Student: Which surface of the target does this binder cover?

Tutor: It covers a patch of strands and loops on the ATP synthase epsilon chain from Ruoffia, along with an arginine-rich helical stretch. Nothing here is measured; every structure and outcome is predicted.

Student: The target sequence is MAKKHELLQVNIYAPEGLIYTHYSRGIVVKTTDGEMTILPNHIPVITSLTVGSIKVSRREESMADNYIAINGGILEMHDNVVEITATYAIRSRDIDEGKALIEKQQAEAELETALSNNDTVAHRRARIALNRAINKINVKAKNI

The starting minibinder, 63 residues long, is VKFVLDLERKNGKWVFTLEVTLKRGGKNYTYYFEVQLPADATPEVIKRVFRLLDRLYEVLRRQ

Modelled complex:
Amino acid sequence: MAKKHELLQVNIYAPEGLIYTHYSRGIVVKTTDGEMTILPNHIPVITSLTVGSIKVSRREESMADNYIAINGGILEMHDNVVEITATYAIRSRDIDEGKALIEKQQAEAELETALSNNDTVAHRRARIALNRAINKINVKAKNI
Amino acid sequence: VKFVLDLERKNGKWVFTLEVTLKRGGKNYTYYFEVQLPADATPEVIKRVFRLLDRLYEVLRRQ
């Protein structure tokens, strides 16, 4: 009971359901306004998240950090409960680096085609897809 | 402020796209969010996507 006041409860959801739930000593997230660290007893907050990682410090310092790749979402914090609802979320251990590399290469090809065709909508979509693929590659590299 | 919600069918999937443009510090910033669902996604999952995208817009607009 007393130890829960020194920890966050972190819950991460995607449209398909719950992706991640653990107690944490603190998290680092990338908001639309920049990087944000949330520790136990942080004041209540609600903010939007961008493409990036969620770094979760485990219950004990000796445990390796967990990383979750997301493509954007909402973070709500109150009473040491952090709830994140993401448009897409995957734990670093579940990322297939080979597949992420293929996604990156495909987005790069789509960028070239969009530029060649002067297609601004396709160019924007390709840049977004590229950023998401690079994010997954970077998140996977952190938890090897 | 520009809000565009788009739904299209691509490669046997539904693709929901939210584009939000906000003015911050005299500059325009555009945010893009995307959810892909299989064609057989349940009505409940689809409702969650709409609620999420609506909530994203509200949170962004108020920041």

Suppose the binder carries Arg24His + Val45Tyr + Arg55Asn. Does it become a poorer binder?

Tutor: Yes, a far poorer one in the prediction, so the start remains our baseline, the best design so far. Binder Arg24 and Arg55 form salt bridges with target Asp33 and Glu76, while Val45 rests on target Pro15. The variant cannot be placed reliably. Losing those charge pairs may hurt, as may a bulky ring beside the proline.

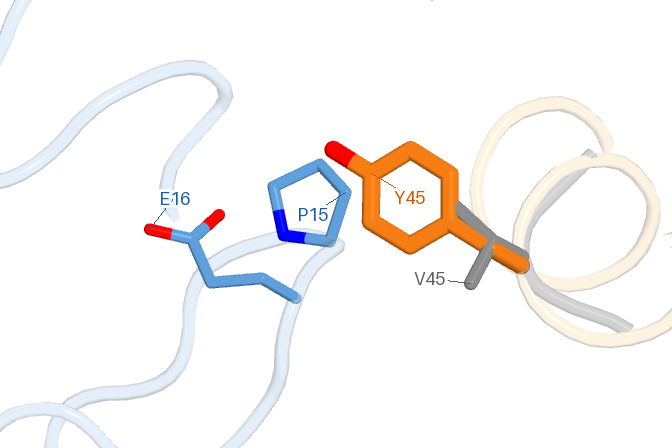
Val45Tyr is overlaid on the baseline pose near target Pro15 and Glu16, with the old side chain gray, the new one orange and target residues blue. Each close-up shows one of several predicted models, with close polar atoms joined by dashes; the text goes by what most predictions agree on, which may be fewer bonds.

Student: How does Glu34Phe + Leu52Ala + Leu56Ile alter the interaction?

Tutor: The predicted interaction is greatly diminished, with no dependable binding position. Binder Glu34 normally pairs with target Arg132. In the binder's helix, Leu52 covers target Ile74, Thr85 and Thr87, and Leu56 covers target Gly73 and Ile74. Alanine probably hollows out this patch, while phenylalanine cannot keep the salt bridge.

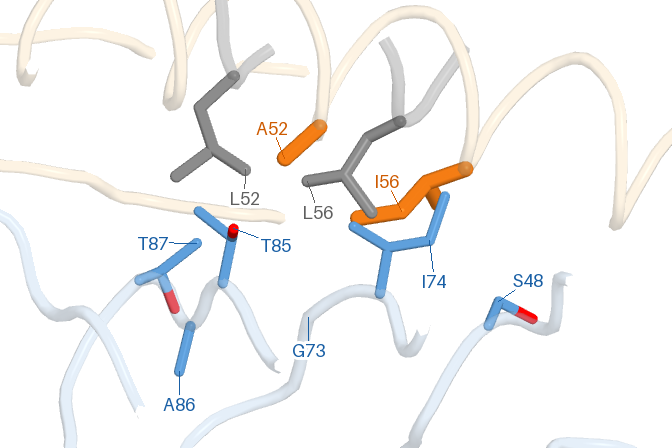
Leu52Ala and Leu56Ile appear with target Gly73, Ile74, Thr85 and Thr87.

Student: Is Tyr31His + Tyr32Ile + Val35Tyr harmful or helpful?

Tutor: Very harmful, the prediction suggests. All sit in the binder's third strand, where Tyr31 meets target Thr32, Tyr32 meets target Arg124 and Ile128, and Val35 meets target Thr87. Shrinking the tyrosines while enlarging the valine may spoil the fit, though the new arrangement is too uncertain to tell.

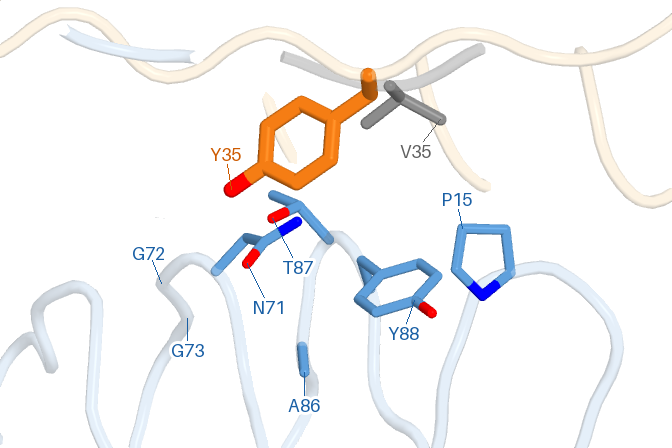
Val35Tyr is overlaid on the baseline pose near target Pro15, Gly72 and Thr87.

Student: Suppose Glu8Leu + Glu34Ala + Gln63Ile is present. Is binding poorer?

Tutor: Yes, it is predicted to be much poorer, and no clear pose emerges. Binder Glu8 and Glu34 pair with target Arg125 and Arg132, and the terminal Gln63 hydrogen-bonds to target Thr32, Thr47 and Ser48. Nonpolar side chains can supply neither kind of interaction, which plausibly explains the loss.

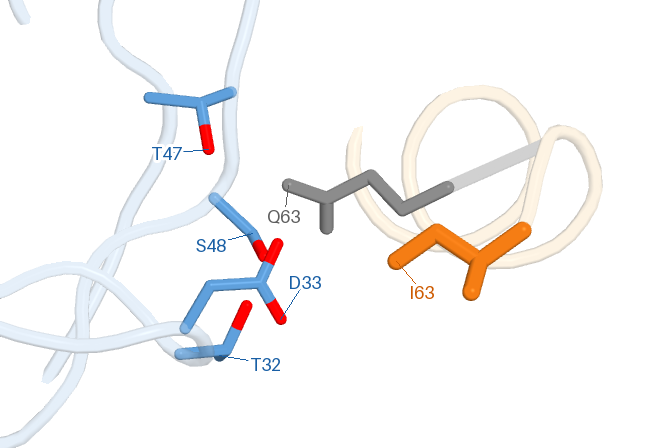
Gln63Ile is overlaid on the baseline pose near target Thr32, Thr47 and Ser48.

Student: What does Arg48Glu + Leu56Met + Val59Met do to the interaction?

Tutor: The modelled interaction is diminished. From the baseline's helix, Arg48 hydrogen-bonds to the backbone of target Pro15, Leu56 lies on target Gly73 and Ile74, and Val59 sits against target Ile46, Thr47 and Ser48. The variant adopts a different pose, in which none of the new residues keeps a steady contact. Glutamate cannot donate that hydrogen bond, and the longer methionines may fit less neatly.

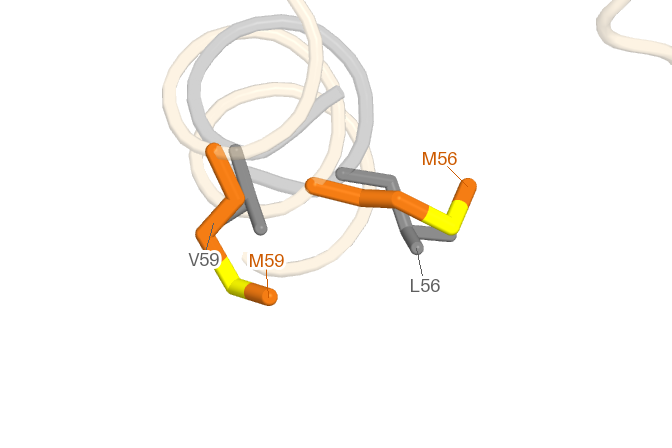
Val59Met and Leu56Met appear with the old binder overlaid on the new pose and no target residue near enough to draw.

Student: Does Leu5Phe + Tyr32Phe + Phe33Tyr + Val49Ser hurt or help?

Tutor: It helps, according to the prediction, and becomes the baseline. At binder position 33, tyrosine keeps the contact with target Gly72, reaches target Thr87 and hydrogen-bonds to the backbone of target Leu49, presumably through its added hydroxyl. Binder Phe32 stays on target Ile128 but trades target Arg124 for Arg125 and Arg132. Binder Ser49 touches target Pro15 as valine does, and position 5 has no lasting contact either way.

Elsewhere, binder Glu19 gains a salt bridge to target Arg124, and Val35 reaches target Pro15. The new hydrogen bond is an attractive explanation, but no edit is tested alone.

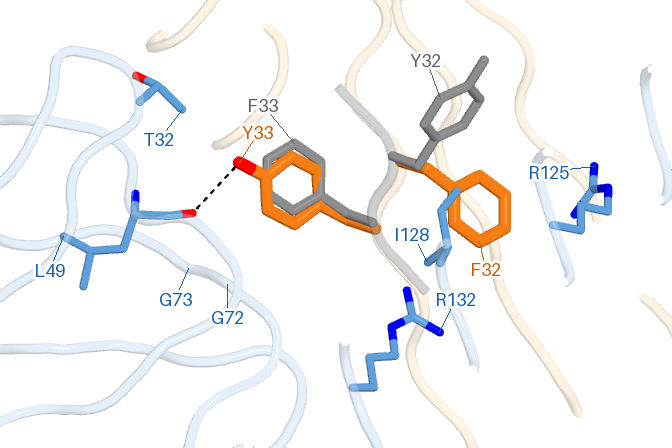
Phe33Tyr and Tyr32Phe appear with target Leu49, Gly72, Arg125, Ile128 and Arg132.

Student: Suppose we add Glu19Asp + Phe32Leu + Val45Ser + Val59Met. Is that a poorer binder?

Tutor: Yes, far poorer as computed, with no trustworthy placement. The shorter aspartate may miss target Arg124, and leucine lacks the flat ring that lies against the target's helix. Serine offers target Pro15 less nonpolar surface, while methionine may crowd target Ile46, Thr47 and Ser48.

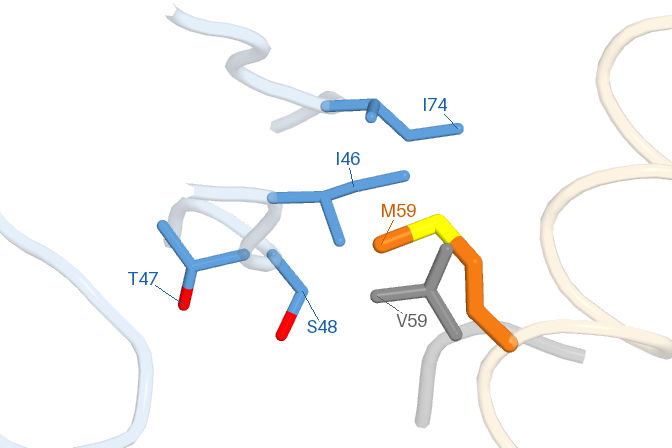
Val59Met is overlaid on the baseline pose near target Ile46, Thr47, Ser48 and Ile74.

Student: How does Tyr33Arg + Val35Ile + Val45Thr + Phe50Thr change the interaction?

Tutor: It is sharply diminished in the prediction, and the pose is unresolved. Arginine replaces the binder tyrosine that bonds to target Leu49, and both edited valines normally touch target Pro15. Binder Phe50 has no regular target contact, so any effect there may come through the binder's own fold.

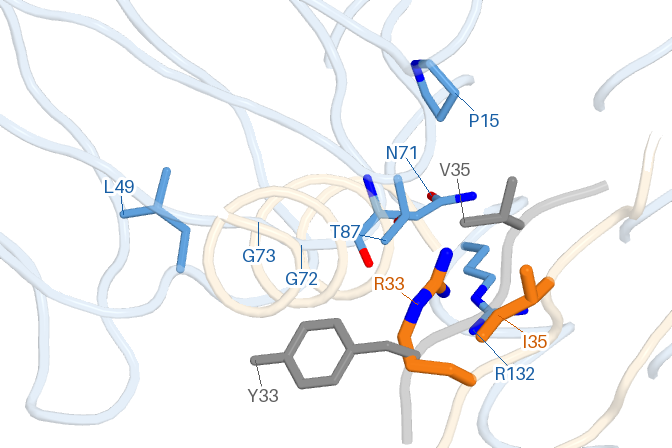
Tyr33Arg and Val35Ile are overlaid on the baseline pose near target Pro15, Leu49, Gly72 and Thr87.

Student: Is Gly25Lys + Thr30Val + Leu37Ile harmful or helpful?

Tutor: Helpful, by the prediction, so these edits join the baseline. Binder positions 25, in a loop, and 30, in the third strand, make no steady target contact before or after. Leu37 only grazes target Pro15, and isoleucine gives that up. Elsewhere, binder Leu22 settles against target Thr32 and Arg48 against target Pro15, while binder Val35 leaves that proline and Gln63 loses its hydrogen bond to target Thr32.

These contacts do not clearly explain the gain. Valine and isoleucine favor strands, so they may steady the binder's sheet.

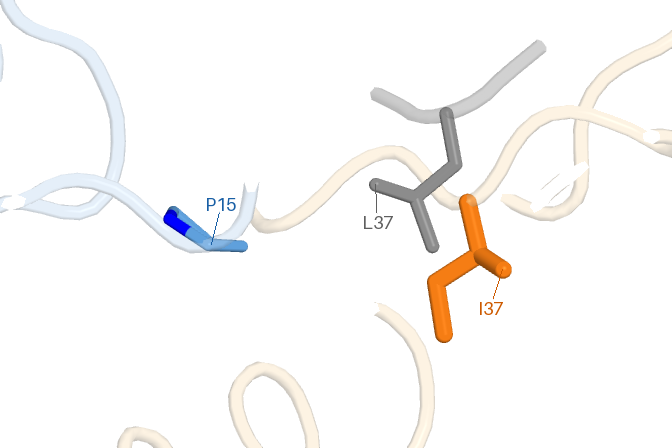
Leu37Ile appears with target Pro15.

Student: Suppose this baseline carries Phe32Asp + Val45Ile + Leu52Gln. Does it bind more poorly?

Tutor: Yes, predicted binding is far poorer, with no convincing pose. Binder Phe32 lies on target Ile128 and Arg132, and aspartate gives up that broad surface, even though its charge suits arginine. Glutamine brings a polar amide to where binder Leu52 covers target Ile74. Either could be costly, and the extra bulk beside target Pro15 cannot be judged separately.

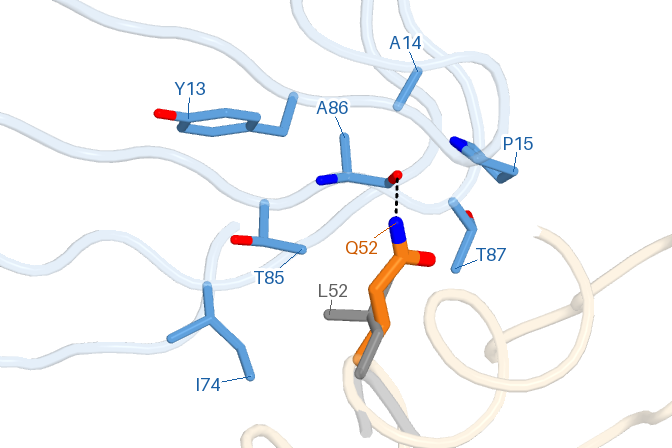
Leu52Gln appears with target Ile74, Thr85 and Thr87.

Student: Tell me how Glu8Gln + Glu19Asp + Phe32Lys + Arg48Asn alters the interaction.

Tutor: The computed interaction is greatly diminished, and its geometry is uncertain. The edits neutralize the binder's acid at position 8, a partner of target Arg125, shorten the partner of target Arg124, and put a positive charge near target Arg132. That probably suits this basic helix badly. Asparagine may also fall short of the backbone of target Pro15.

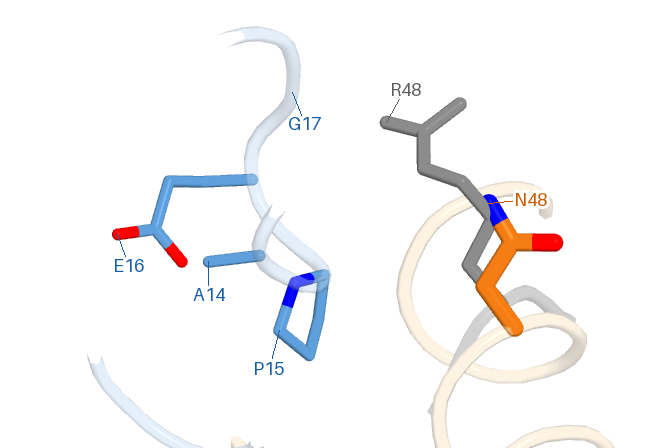
Arg48Asn is overlaid on the baseline pose near target Ala14, Pro15, Glu16 and Gly17.

Student: Does Arg24Lys + Tyr31Asn + Arg48Leu + Val59Phe harm or help?

Tutor: It is predicted to do considerable harm, leaving no reliable pose. Binder Arg24 and Tyr31 hydrogen-bond to the backbone of target Thr32, and Arg48 to that of target Pro15. Lysine keeps the charge but changes the geometry, asparagine is shorter, and leucine's side chain cannot hydrogen-bond. Phenylalanine may also be too large for the valine's place beside target Ile46 and Ile74.

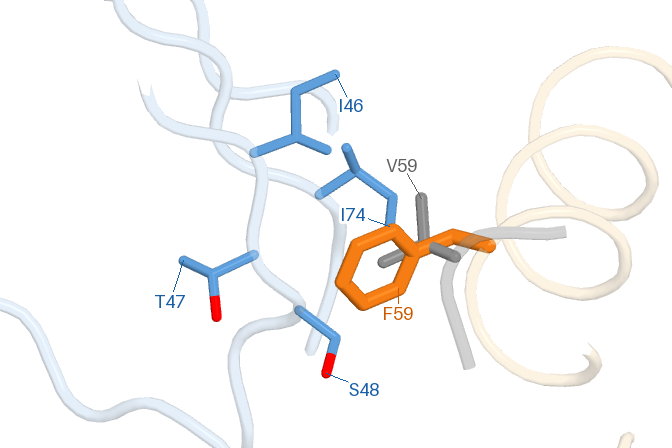
Val59Phe appears with target Ile46, Thr47, Ser48 and Ile74.

Student: Suppose the edits are Asp6Glu + Arg24His + Tyr31Phe. Is the binder poorer?

Tutor: Yes, much poorer in the model, which cannot settle where it sits. Binder Asp6 pairs with target Arg125, and glutamate keeps that charge at a different reach. Mostly neutral histidine is unlikely to preserve the salt bridge to target Asp33, and phenylalanine has no hydroxyl to offer the backbone of target Thr32.

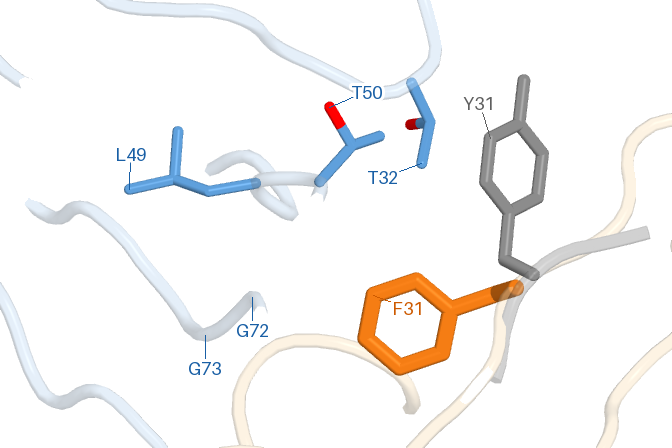
Tyr31Phe is overlaid on the baseline pose near target Thr32, Leu49 and Thr50.

Student: What happens to the interaction with Leu7Ile + Tyr33Arg + Val35Ile + Leu56Ile?

Tutor: It is expected to be far weaker, and no placement is secure. Binder Leu7 has no stable target contact, but replacing Tyr33 again removes the ring on target Gly72 and its link to target Leu49. The isoleucines at 35 and 56 change the shapes facing target Thr87 and Ile74. Tyr33Arg and Val35Ile travel together in both steps that contain them, so neither can be blamed alone.

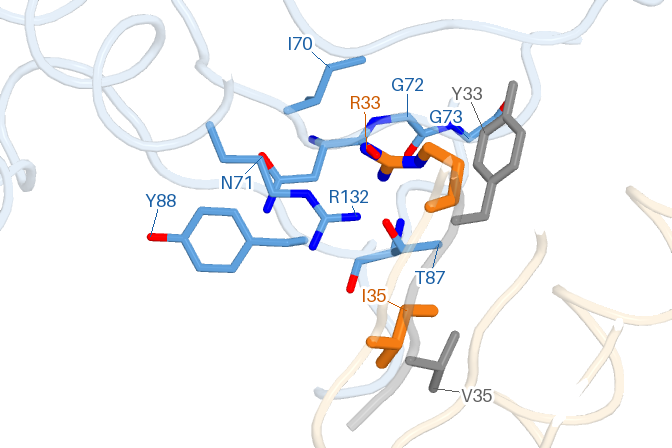
Tyr33Arg and Val35Ile are overlaid on the baseline pose near target Asn71, Gly72 and Thr87.

Student: Is Leu22Gln + Glu34Leu + Leu52Phe + Leu60Ala harmful or helpful?

Tutor: Strongly harmful, it appears from the prediction, with the pose in doubt. Binder Leu22 and Leu60 lean on target Thr32 and Ser48, respectively, and their replacements offer less nonpolar surface. Leucine at 34 cannot form a salt bridge with target Arg132, and a rigid ring at 52 may overfill the space by target Ile74.

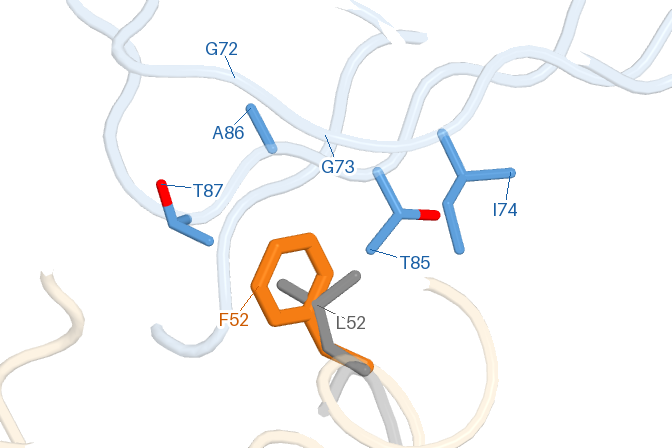
Leu52Phe appears with target Ile74, Thr85 and Thr87.

Student: Suppose Arg24Gln + Leu52Ala + Arg55Lys + Leu56Phe is present. Does binding suffer?

Tutor: Yes, predicted binding suffers badly, and no firm pose is found. Glutamine removes the charge facing target Asp33, although lysine could still pair with target Glu76. Both binder leucines lie against target Ile74, and enlarging one probably cannot make up for shrinking the other.

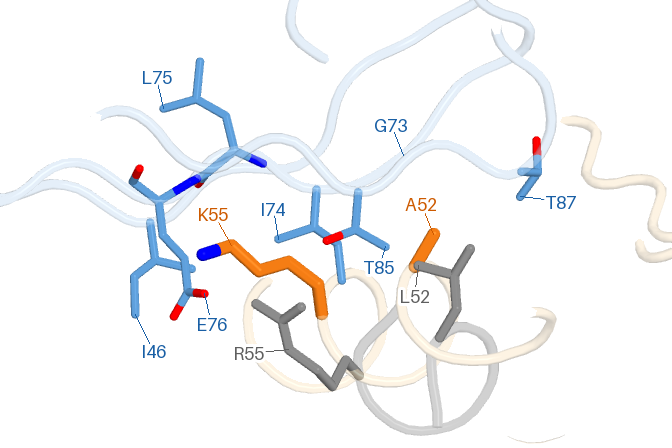
Leu52Ala and Arg55Lys appear with target Ile74, Glu76, Thr85 and Thr87.

Student: Which design is best overall?

Tutor: The one combining Leu5Phe + Tyr32Phe + Phe33Tyr + Val49Ser with Gly25Lys + Thr30Val + Leu37Ile, which is predicted to be far better than the start. Its sequence is VKFVFDLERKNGKWVFTLEVTLKRKGKNYVYFYEVQIPADATPEVIKRSFRLLDRLYEVLRRQ

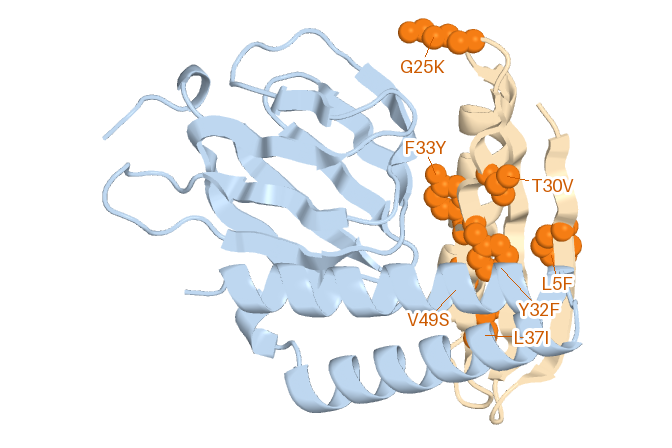
The final complex shows the target in pale blue, the binder in pale orange and side chains that differ from the start as orange spheres.

Student: So what does this target want from a binder?

Tutor: Because edits come in groups, each preference is an inference. The predictions favor acids at binder positions 6, 8, 19 and 34 facing the target's helical arginines, with Phe32 against target Ile128. They favor Arg24 and Arg55 opposite target Asp33 and Glu76, and hydrogen-bond donors that reach the target's backbone, as binder Arg24, Tyr31, Tyr33 and Arg48 do.

For packing, they favor binder Leu52, Leu56 and Val59 around target Ile74, and compact valines at 35 and 45 against target Thr87 and Pro15. Strand-friendly residues away from the interface may help too. They argue against combinations that remove charge pairs, drop those donors, or change the size or polarity of the side chains around target Ile74.